# A Greasy Patch with a Polar Rim: Designing a Minibinder for a PfkB-Domain Protein

## The chemical problem

Our target is a carbohydrate kinase PfkB domain-containing protein from Brassica, and the sequence here may be only one domain of it.

Target sequence: MRGWPEKISDDELEVVRNAGVVLLQRDLPDSFNIQVAKDVKKVGVPVILDVGGMDTPIPNELLDSIDILSPNETELSRLTGMPTETFEQISQAVAKCHNLGVKQVIVKLGSKGSALFIEG

The site poses a mixed problem. Its middle is greasy: V21, L23, I48 and I106 want to be covered by nonpolar side chains. Around them lie polar and charged groups, including Q25, Q104, D27, E12 and K112, and a buried polar group left without a partner is costly. The target also offers strand backbone, which a binder can pair with.

The starting binder has 94 residues.

Starting binder: RVYFFPREALDDDDDDDDDILNDFDDLAFILLHYLKYFLGLSADRLAAVASALKSEKKEIRKARDARELQRRLEAFARRYFGLRFVFVSPDSFR

Co-folded model of the target and the binder:
């Protein structure tokens, strides 16, 4: 559990600042992900958050700092409290993510493929 | 607005529901969405990327854990597009 640094070092942060795109996963602490996301946002590096099976709420501070949220159908249902059995239901659940400030959502659809939703 | 990639974009020639292969597809679709939406790659360029990802799929299936999968995808993106796609993990910095 405590194998993660509390703060990213300046050298480590320079690696992510030089990225073209950064993917964060929720197996890292939310506080760590928030620090990284905020810092790379300052230099214009896009940030994708992979939800990764965690069922805890995502802090608004983290949601405000990312560009793309990437849940599967089950994770999307947990995050929104809404059903995700049909594409219409998925679209409605994504609309709730949009209301929380997440403009772009990639929903992983398993055997059907993948869908990117953009608030329009 | 919704942009969809069907499963055949990464064509799985058997019906195995292998966890590592599913993780690869999920990350590969994230890359394809990014290339299309953020970088504006043409349909022809995206088809070439999808074909290259299909070719890598069998080798990536040999990955023993999530970090190896991430490293293979980072290398793929750098090799084929010059894209520094960085997965943030404890091992990324140490």
């Amino acid at each position: 559990m405590r194998g993660w640094p509390e703060k990213i070092s300046d050298d480590e942060l320079e690696v992510v600042r030089n990225a073209g795109v950064v993917l964060l996963q929720r197996d890292l602490p939310d506080s760590f992900n928030i620090q990284v996301a905020k810092d790379v946002k300052k230099v214009g590096v896009p940030v994708i958050l992979d939800v990764g099976g965690m069922d805890t709420p995502i802090p608004n501070e983290l949601l405000d700092s990312i560009d793309i949220l990437s849940p599967n159908e089950t994770e999307l249902s947990r995050l929104t409290g809404m059903p995700t059995e049909t594409f219409e239901q998925i679209s409605q659940a994504v609309a709730k993510c949009h209301n929380l400030g997440v403009k772009q959502v990639i929903v992983k659809l398993g055997s059907k493929g993948s869908a990117l939703f953009i608030e329009g | 607005r919704v942009y969809f990639f069907p499963r055949e974009a990464l064509d799985d020639d058997d019906d195995d529901d292998d966890d590592i292969l599913n993780d690869f597809d999920d990350l590969a679709f994230i890359l394809l969405h990014y290339l299309k939406y953020f970088l504006g790659l043409s349909a022809d360029r995206l088809a070439a990327v999808a074909s290259a990802l299909k070719s890598e799929k069998k080798e990536i299936r040999k990955a023993r854990d999530a970090r190896e999968l991430q490293r293979r995808l980072e290398a793929f993106a750098r090799r084929y597009f010059g894209l520094r796609f960085v997965f943030v993990s404890p091992d990324s910095f140490r």

It lays two strands against the target. The first, near residues 1 to 5, pairs with the target's S114, L116 and I118. The second, near 84 to 88, pairs with G20, V21 and L23. Helix 1 of the binder crosses the greasy middle. Every structure and every outcome here comes from computation, not from an experiment, so whether any of these designs truly binds is unknown.

Each variant is built on the parent, meaning the best design so far.

## Helix 1 and the second strand

The first variant carries two mutations, Y to H at position 37 and F to Q at position 85. In the parent, Y37 on helix 1 packs against the target's Q104, L116 and I118, while F85 on the second strand covers V21, L23 and I48. The variant is a far poorer predicted binder, and the parent stays. The model no longer settles on a trustworthy placement, so there are no new contacts to read. Both mutations swap a large aromatic for something more polar, which probably suits these nonpolar neighbors badly, but the pair can't be separated.

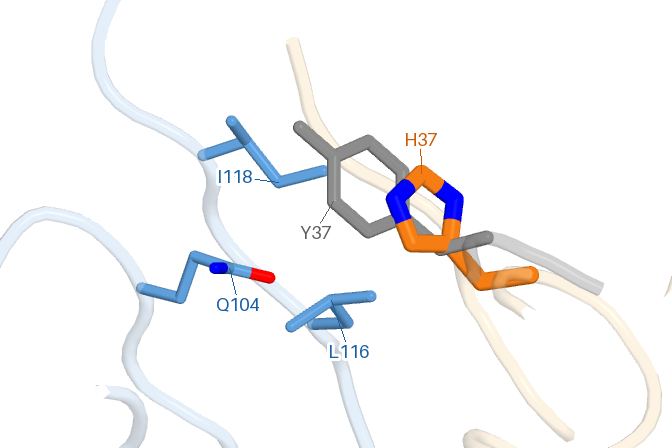
Close-up of Y37H, with the old side chain gray, the new one orange, and the target's Q104, L116 and I118 blue. Here and below, any dashes link polar atoms that lie close in one sampled model; some don't hold up in repeat predictions, and the text doesn't count them.

## The closing loop

Next comes a single mutation, P to A at position 90, in the loop after the second strand. P90 packs on the target's W4 and L28. This variant is a better predicted binder and becomes the parent. A90 keeps W4, gives up L28, and touches D27, to which its backbone now hydrogen-bonds. Nearby, the backbone of V88 pairs with Q25. A likely reason is that alanine frees a stretch of backbone that proline's ring constrains.

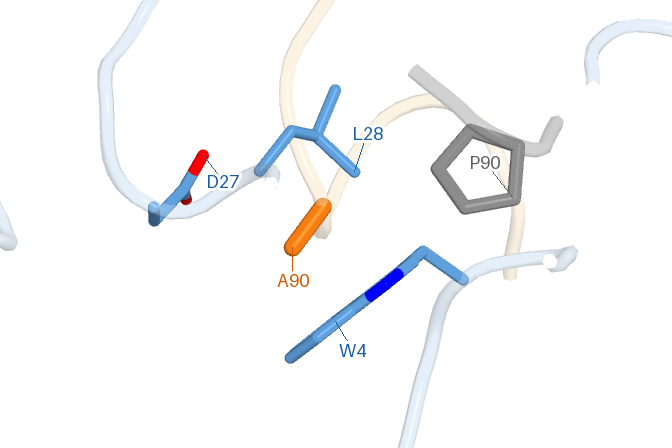
Close-up of P90A, the old binder laid onto the new pose, with the target's W4, D27 and L28.

Three mutations arrive together in the next variant: R to G at position 1, Y to F at 34, and F to Y at 93. R1 offers the target only a backbone hydrogen bond to I118, Y34 packs on V21, and F93 sits among P5, I8, E12, L28 and F32. The combination is predicted to be beneficial and is carried forward. G1 keeps its backbone bond, F34 touches P46 as well as V21, and Y93 packs on W4, E12, L28 and F32. The contacts don't tell us which mutation earns the gain.

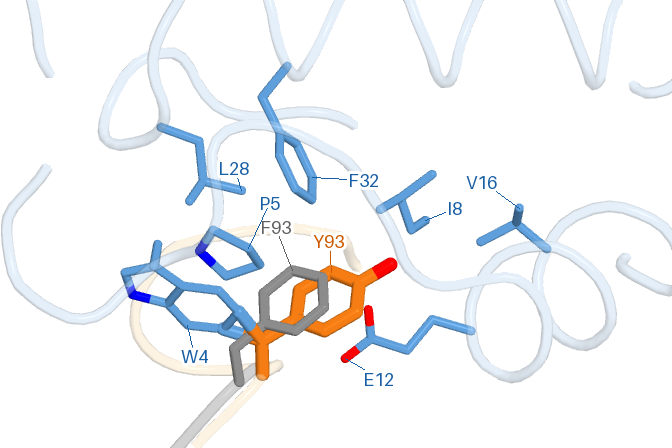
Close-up of F93Y, with the target's W4, P5, I8, E12, V16, L28 and F32.

## Around L23 and Q25

Now I to F at position 30, F to V at 34, and S to Y at 89. I30 packs on the target's L23, I48 and I106; F34 covers V21 and P46; S89 rests on Q25. Together they are expected to make a weaker binder, so the parent is kept. F30 holds its neighbors and adds S70, but V34 loses P46, and Y89 only grazes Q25, D27 and L28. Valine's smaller size may explain the lost cover at 34, though the blame could lie with any of the three.

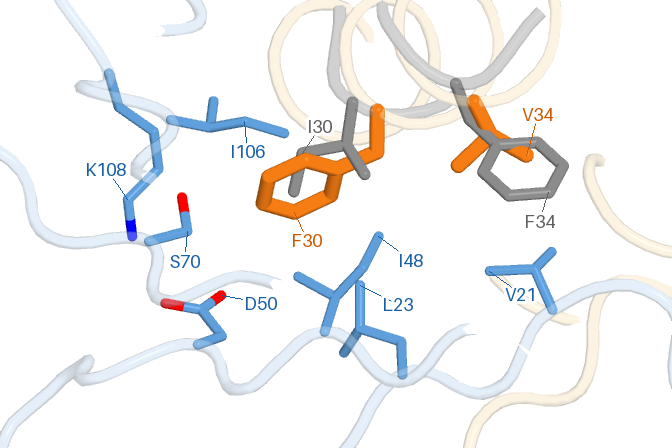
Close-up of I30F and F34V, with the target's V21, L23, I48, D50, S70, I106 and K108.

The following variant pairs D to Y at position 23 with F to I at 87. D23, on helix 1, has no steady contact with the target, and F87, on the second strand, packs on L23. This is a better predicted binder, and both mutations enter the parent. Y23 packs on Q25 and hydrogen-bonds to it, while I87 still covers L23. Tyrosine probably suits Q25 because it brings both surface and a polar group, but the two mutations are never tested apart.

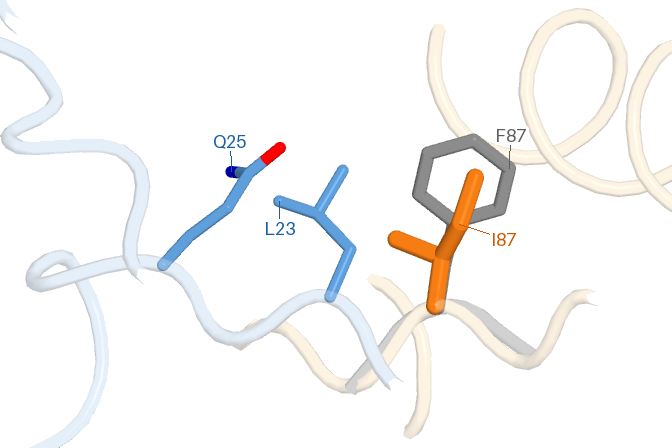
Close-up of F87I, with the target's L23 and Q25.

Three more go in at once: G to A at position 1, F to N at 85, and I to L at 87. In the parent, G1 pairs through its backbone with I118, F85 packs on V21 and L23, and I87 packs on L23. The result is predicted to be strongly deleterious, and the parent stands. A1 keeps its bond, but N85 has no steady contact, L87 leaves L23 for L28, and the whole pose shifts. A small polar side chain is probably a poor cover for V21 and L23, although L87 may share the fault.

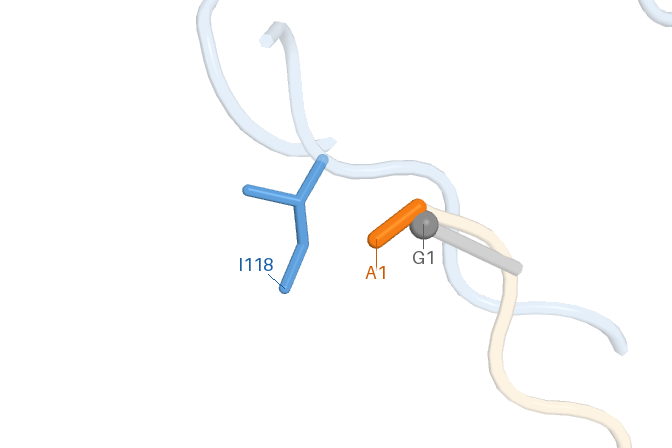
Close-up of G1A, with the target's I118.

## The first strand and the S114 side

Here the mutations are F to Y at position 4 and S to D at 89. F4, on the first strand, packs on the target's L109, K112 and S114; S89 packs on Q25. The variant is a poorer predicted binder and is set aside. Y4 hydrogen-bonds to the backbone of K112 but loses S114. D89 barely meets Q25 and L28, and the backbone bond from A90 to D27 disappears. One plausible cause is another negative charge in a loop that already lies near the acidic D27, but Y4 can't be cleared.

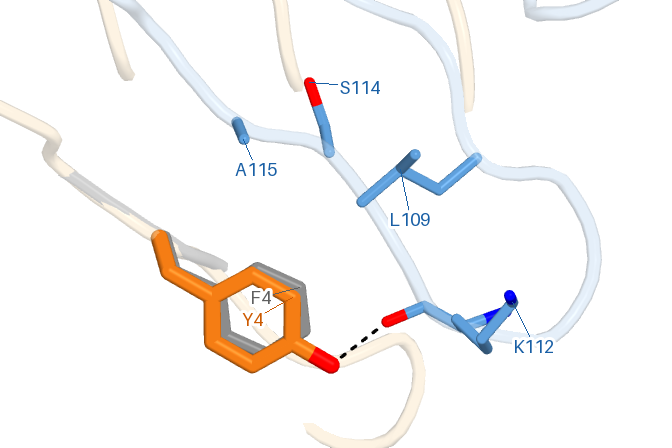
Close-up of F4Y, with the target's L109, K112, S114 and A115.

Another pair follows, H to Y at position 33 and F to Y at 85. H33, on helix 1, packs on I106, S114, A115 and L116 and hydrogen-bonds to S114, while F85 covers V21 and L23. This variant is expected to be a much weaker binder, and the parent remains. Again no reliable pose emerges, so the new contacts can't be described. Tyrosine is larger than histidine and may not fit the space at 33, yet the change at 85 could matter just as much.

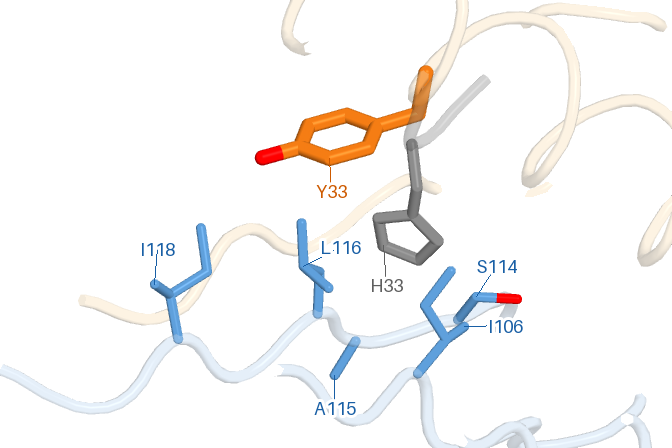
Close-up of H33Y, with the target's I106, S114, A115, L116 and I118.

## The Q104 end of helix 1, and the outer face

A single mutation takes F to N at position 38. F38, toward the end of helix 1, packs on the target's P46 and I68. The variant is predicted to be helpful, and it becomes the parent. N38 gives up that packing and hydrogen-bonds to Q104, while the binder's L27 picks up contact with L23. The likely reason is that a polar side chain gives polar Q104 a partner.

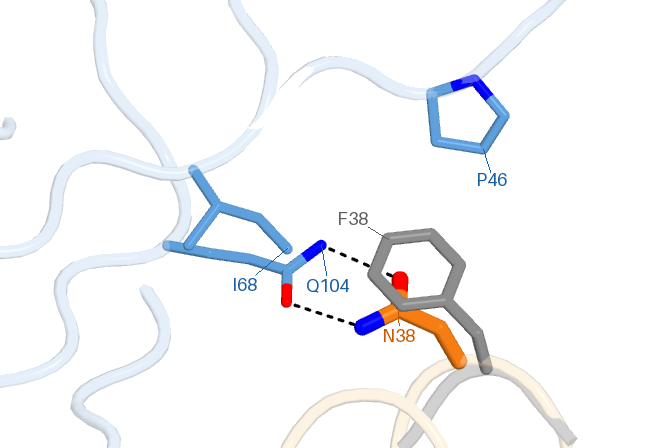
Close-up of F38N, with the target's P46, I68 and Q104.

Helix 2 gets S to E at position 55. S55 has no steady contact with the target. The mutation is predicted to be neutral, and the parent is unchanged. E55 touches nothing on the target either, which fits the flat result.

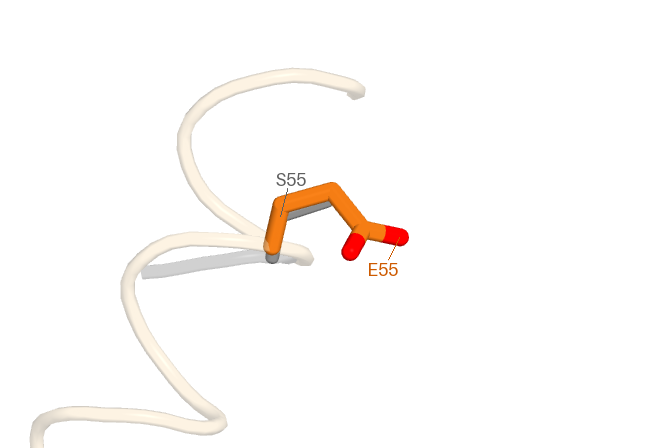
Close-up of S55E, where no target residue is close enough to be drawn.

## The second strand and the middle of the helix

Back on the second strand, V becomes L at position 88. V88 packs on the target's L24, and its backbone pairs with L23 and Q25. The variant is about as good a predicted binder as the parent, which stays. L88 keeps the backbone bonds and adds V16 and V36, but the binder's L27 loses L23 and its V86 loses V15. The extra nonpolar surface may simply be offset by those losses.

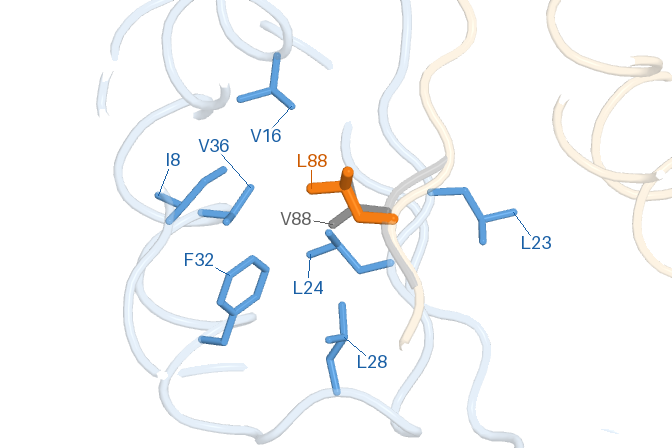
Close-up of V88L, with the target's I8, V16, L23, L24, L28, F32 and V36.

The same V to L at position 88 returns, now with R to Q at 94. R94, at the tail of the binder, has no steady contact. Together they are predicted to be harmless but no improvement, so the parent holds. L88 gains and loses just what it did alone, and Q94 still reaches nothing.

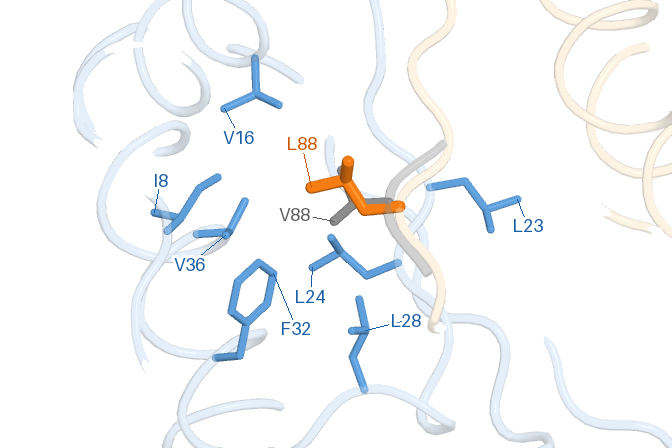
Close-up of V88L, made here together with R94Q, with the target's I8, V16, L23, L24, L28, F32 and V36.

Next, F to L at position 29 joins D to S at 44. F29 packs on the target's G113 and S114; D44 lies away from the target. No real change is predicted, and neither mutation is kept. L29 holds both neighbors, so a smaller nonpolar side chain seems to be enough there.

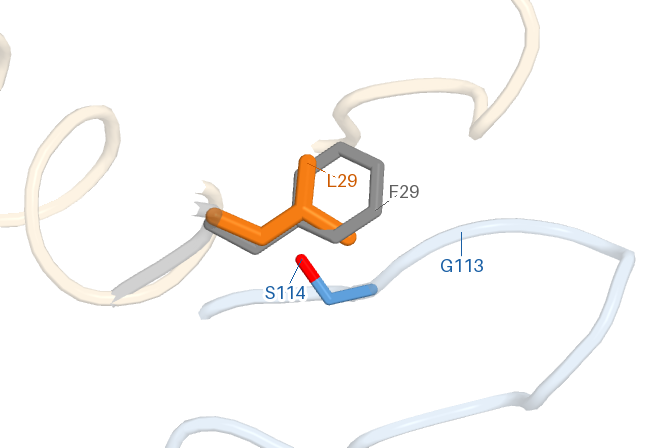
Close-up of F29L, with the target's G113 and S114.

This variant changes H to Q at position 33, F to M at 85, and Y to F at 93. H33 packs on I106, S114, A115 and L116 and bonds to S114; F85 covers V21 and L23; Y93 packs on W4, P5, E12, L28 and F32 and hydrogen-bonds to E12. The trio is predicted to be deleterious, and the parent stays. Q33 keeps the bond to S114 but loses packing on S114 and A115, M85 loses L23, and F93 keeps its packing without the bond to E12. Phenylalanine has no hydroxyl to make that bond, but its share of the drop is unknown.

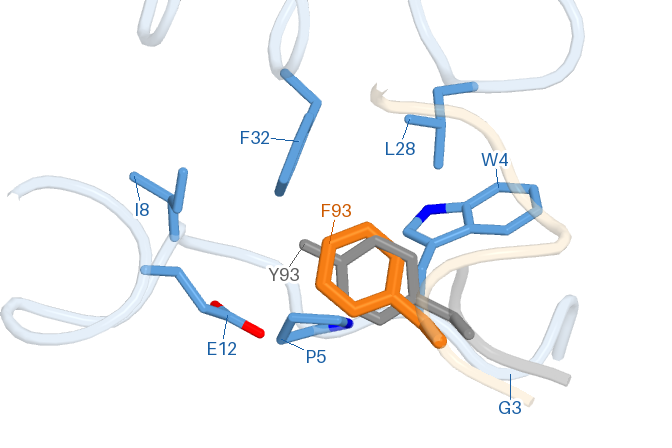
Close-up of Y93F, with the target's G3, W4, P5, I8, E12, L28 and F32.

## Helix 2, the helix end and the tail

On helix 2, A becomes E at position 43. A43 makes no steady contact. The variant ranks level with the parent, which is retained. E43 is just as remote from the target, so little effect is expected.

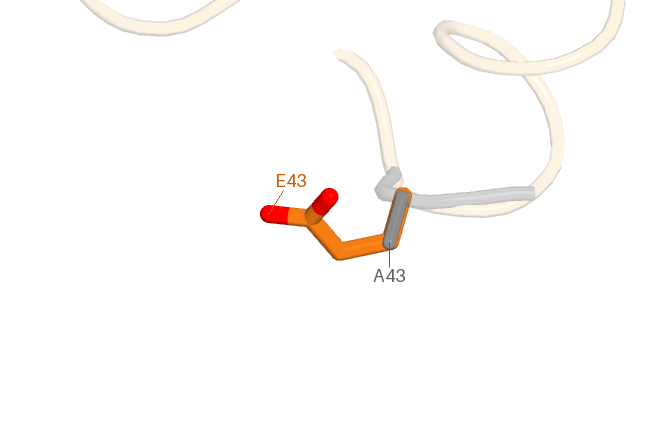
Close-up of A43E, where no target residue is close enough to be drawn.

Helix 1 then takes F to Y at position 34 and N to H at 38. F34 packs on V21 and P46, and N38 hydrogen-bonds to Q104. The pair is predicted to be neutral, and the parent is kept. Y34 drops P46 and the binder's Y37 drops Q104, but H38 still bonds to Q104. Histidine is also polar, which probably helps it stand in for asparagine.

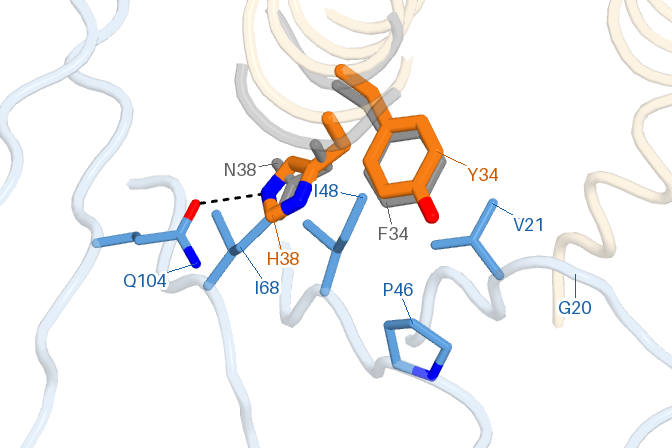
Close-up of F34Y and N38H, with the target's G20, V21, P46, I48, I68 and Q104.

Three mutations share the next variant: L to I at position 46, D to A at 91, and R to Q at 94. L46 and R94 have no steady contacts, and D91 sits close to the target's D27, like charge facing like. The variant is neither a better nor a poorer predicted binder, so the parent carries through. A91 removes the repulsive pairing and barely brushes D27. The contacts don't explain why that relief brings no gain.

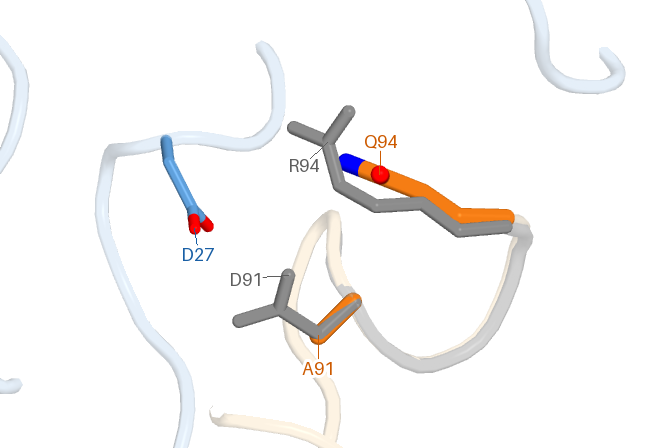
Close-up of D91A and R94Q, with the target's D27.

## The design that stands

The best design is therefore the parent that emerged from F38N. It differs from the start by R1G, D23Y, Y34F, F38N, F87I, P90A and F93Y, and is expected to be a far stronger binder than the start.

Final binder: GVYFFPREALDDDDDDDDDILNYFDDLAFILLHFLKYNLGLSADRLAAVASALKSEKKEIRKARDARELQRRLEAFARRYFGLRFVIVSADSYR

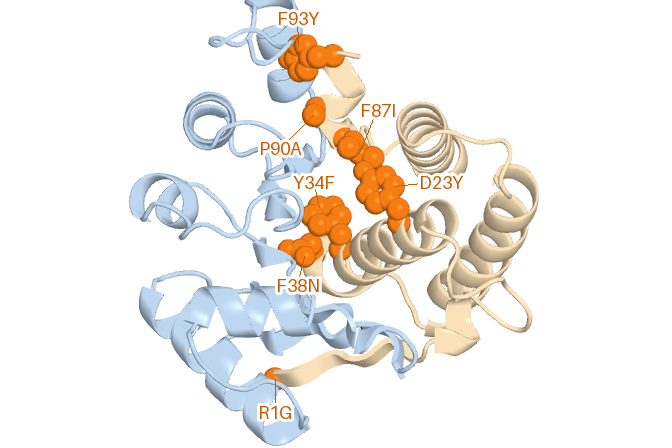
The whole final complex, target pale blue and binder pale orange, with the side chains that differ from the start as orange spheres.

## What this target wants from a binder

The predictions favor keeping a nonpolar, aromatic cover over V21 and L23. F85 supplies it, and each variant that replaces it, with Q, N, Y or M, ranks lower, though always alongside other mutations. Isoleucine at 87 also covers L23 in the final design. Position 34 accepts F or Y, while V appears only in a losing combination.

The rim calls for polar partners. N38 for Q104 has the clearest support, since it wins alone, and H there appears tolerated. Y23 for Q25 and Y93 for E12 fit the same idea, but neither is isolated. H33 is best left alone: Y and Q both appear only in weaker combinations.

In the closing loop, alanine at 90 is favored over proline on its own evidence. At 89, small serine looks safer than bulky Y or acidic D, again with doubt, because both came with other changes.

Some places leave room. Leucine is tolerated at 88 and apparently at 29, and changes at 43 and 55, far from the target, do little. What to avoid, as far as these predictions go, is trading away cover over the greasy middle, or leaving the polar rim without partners.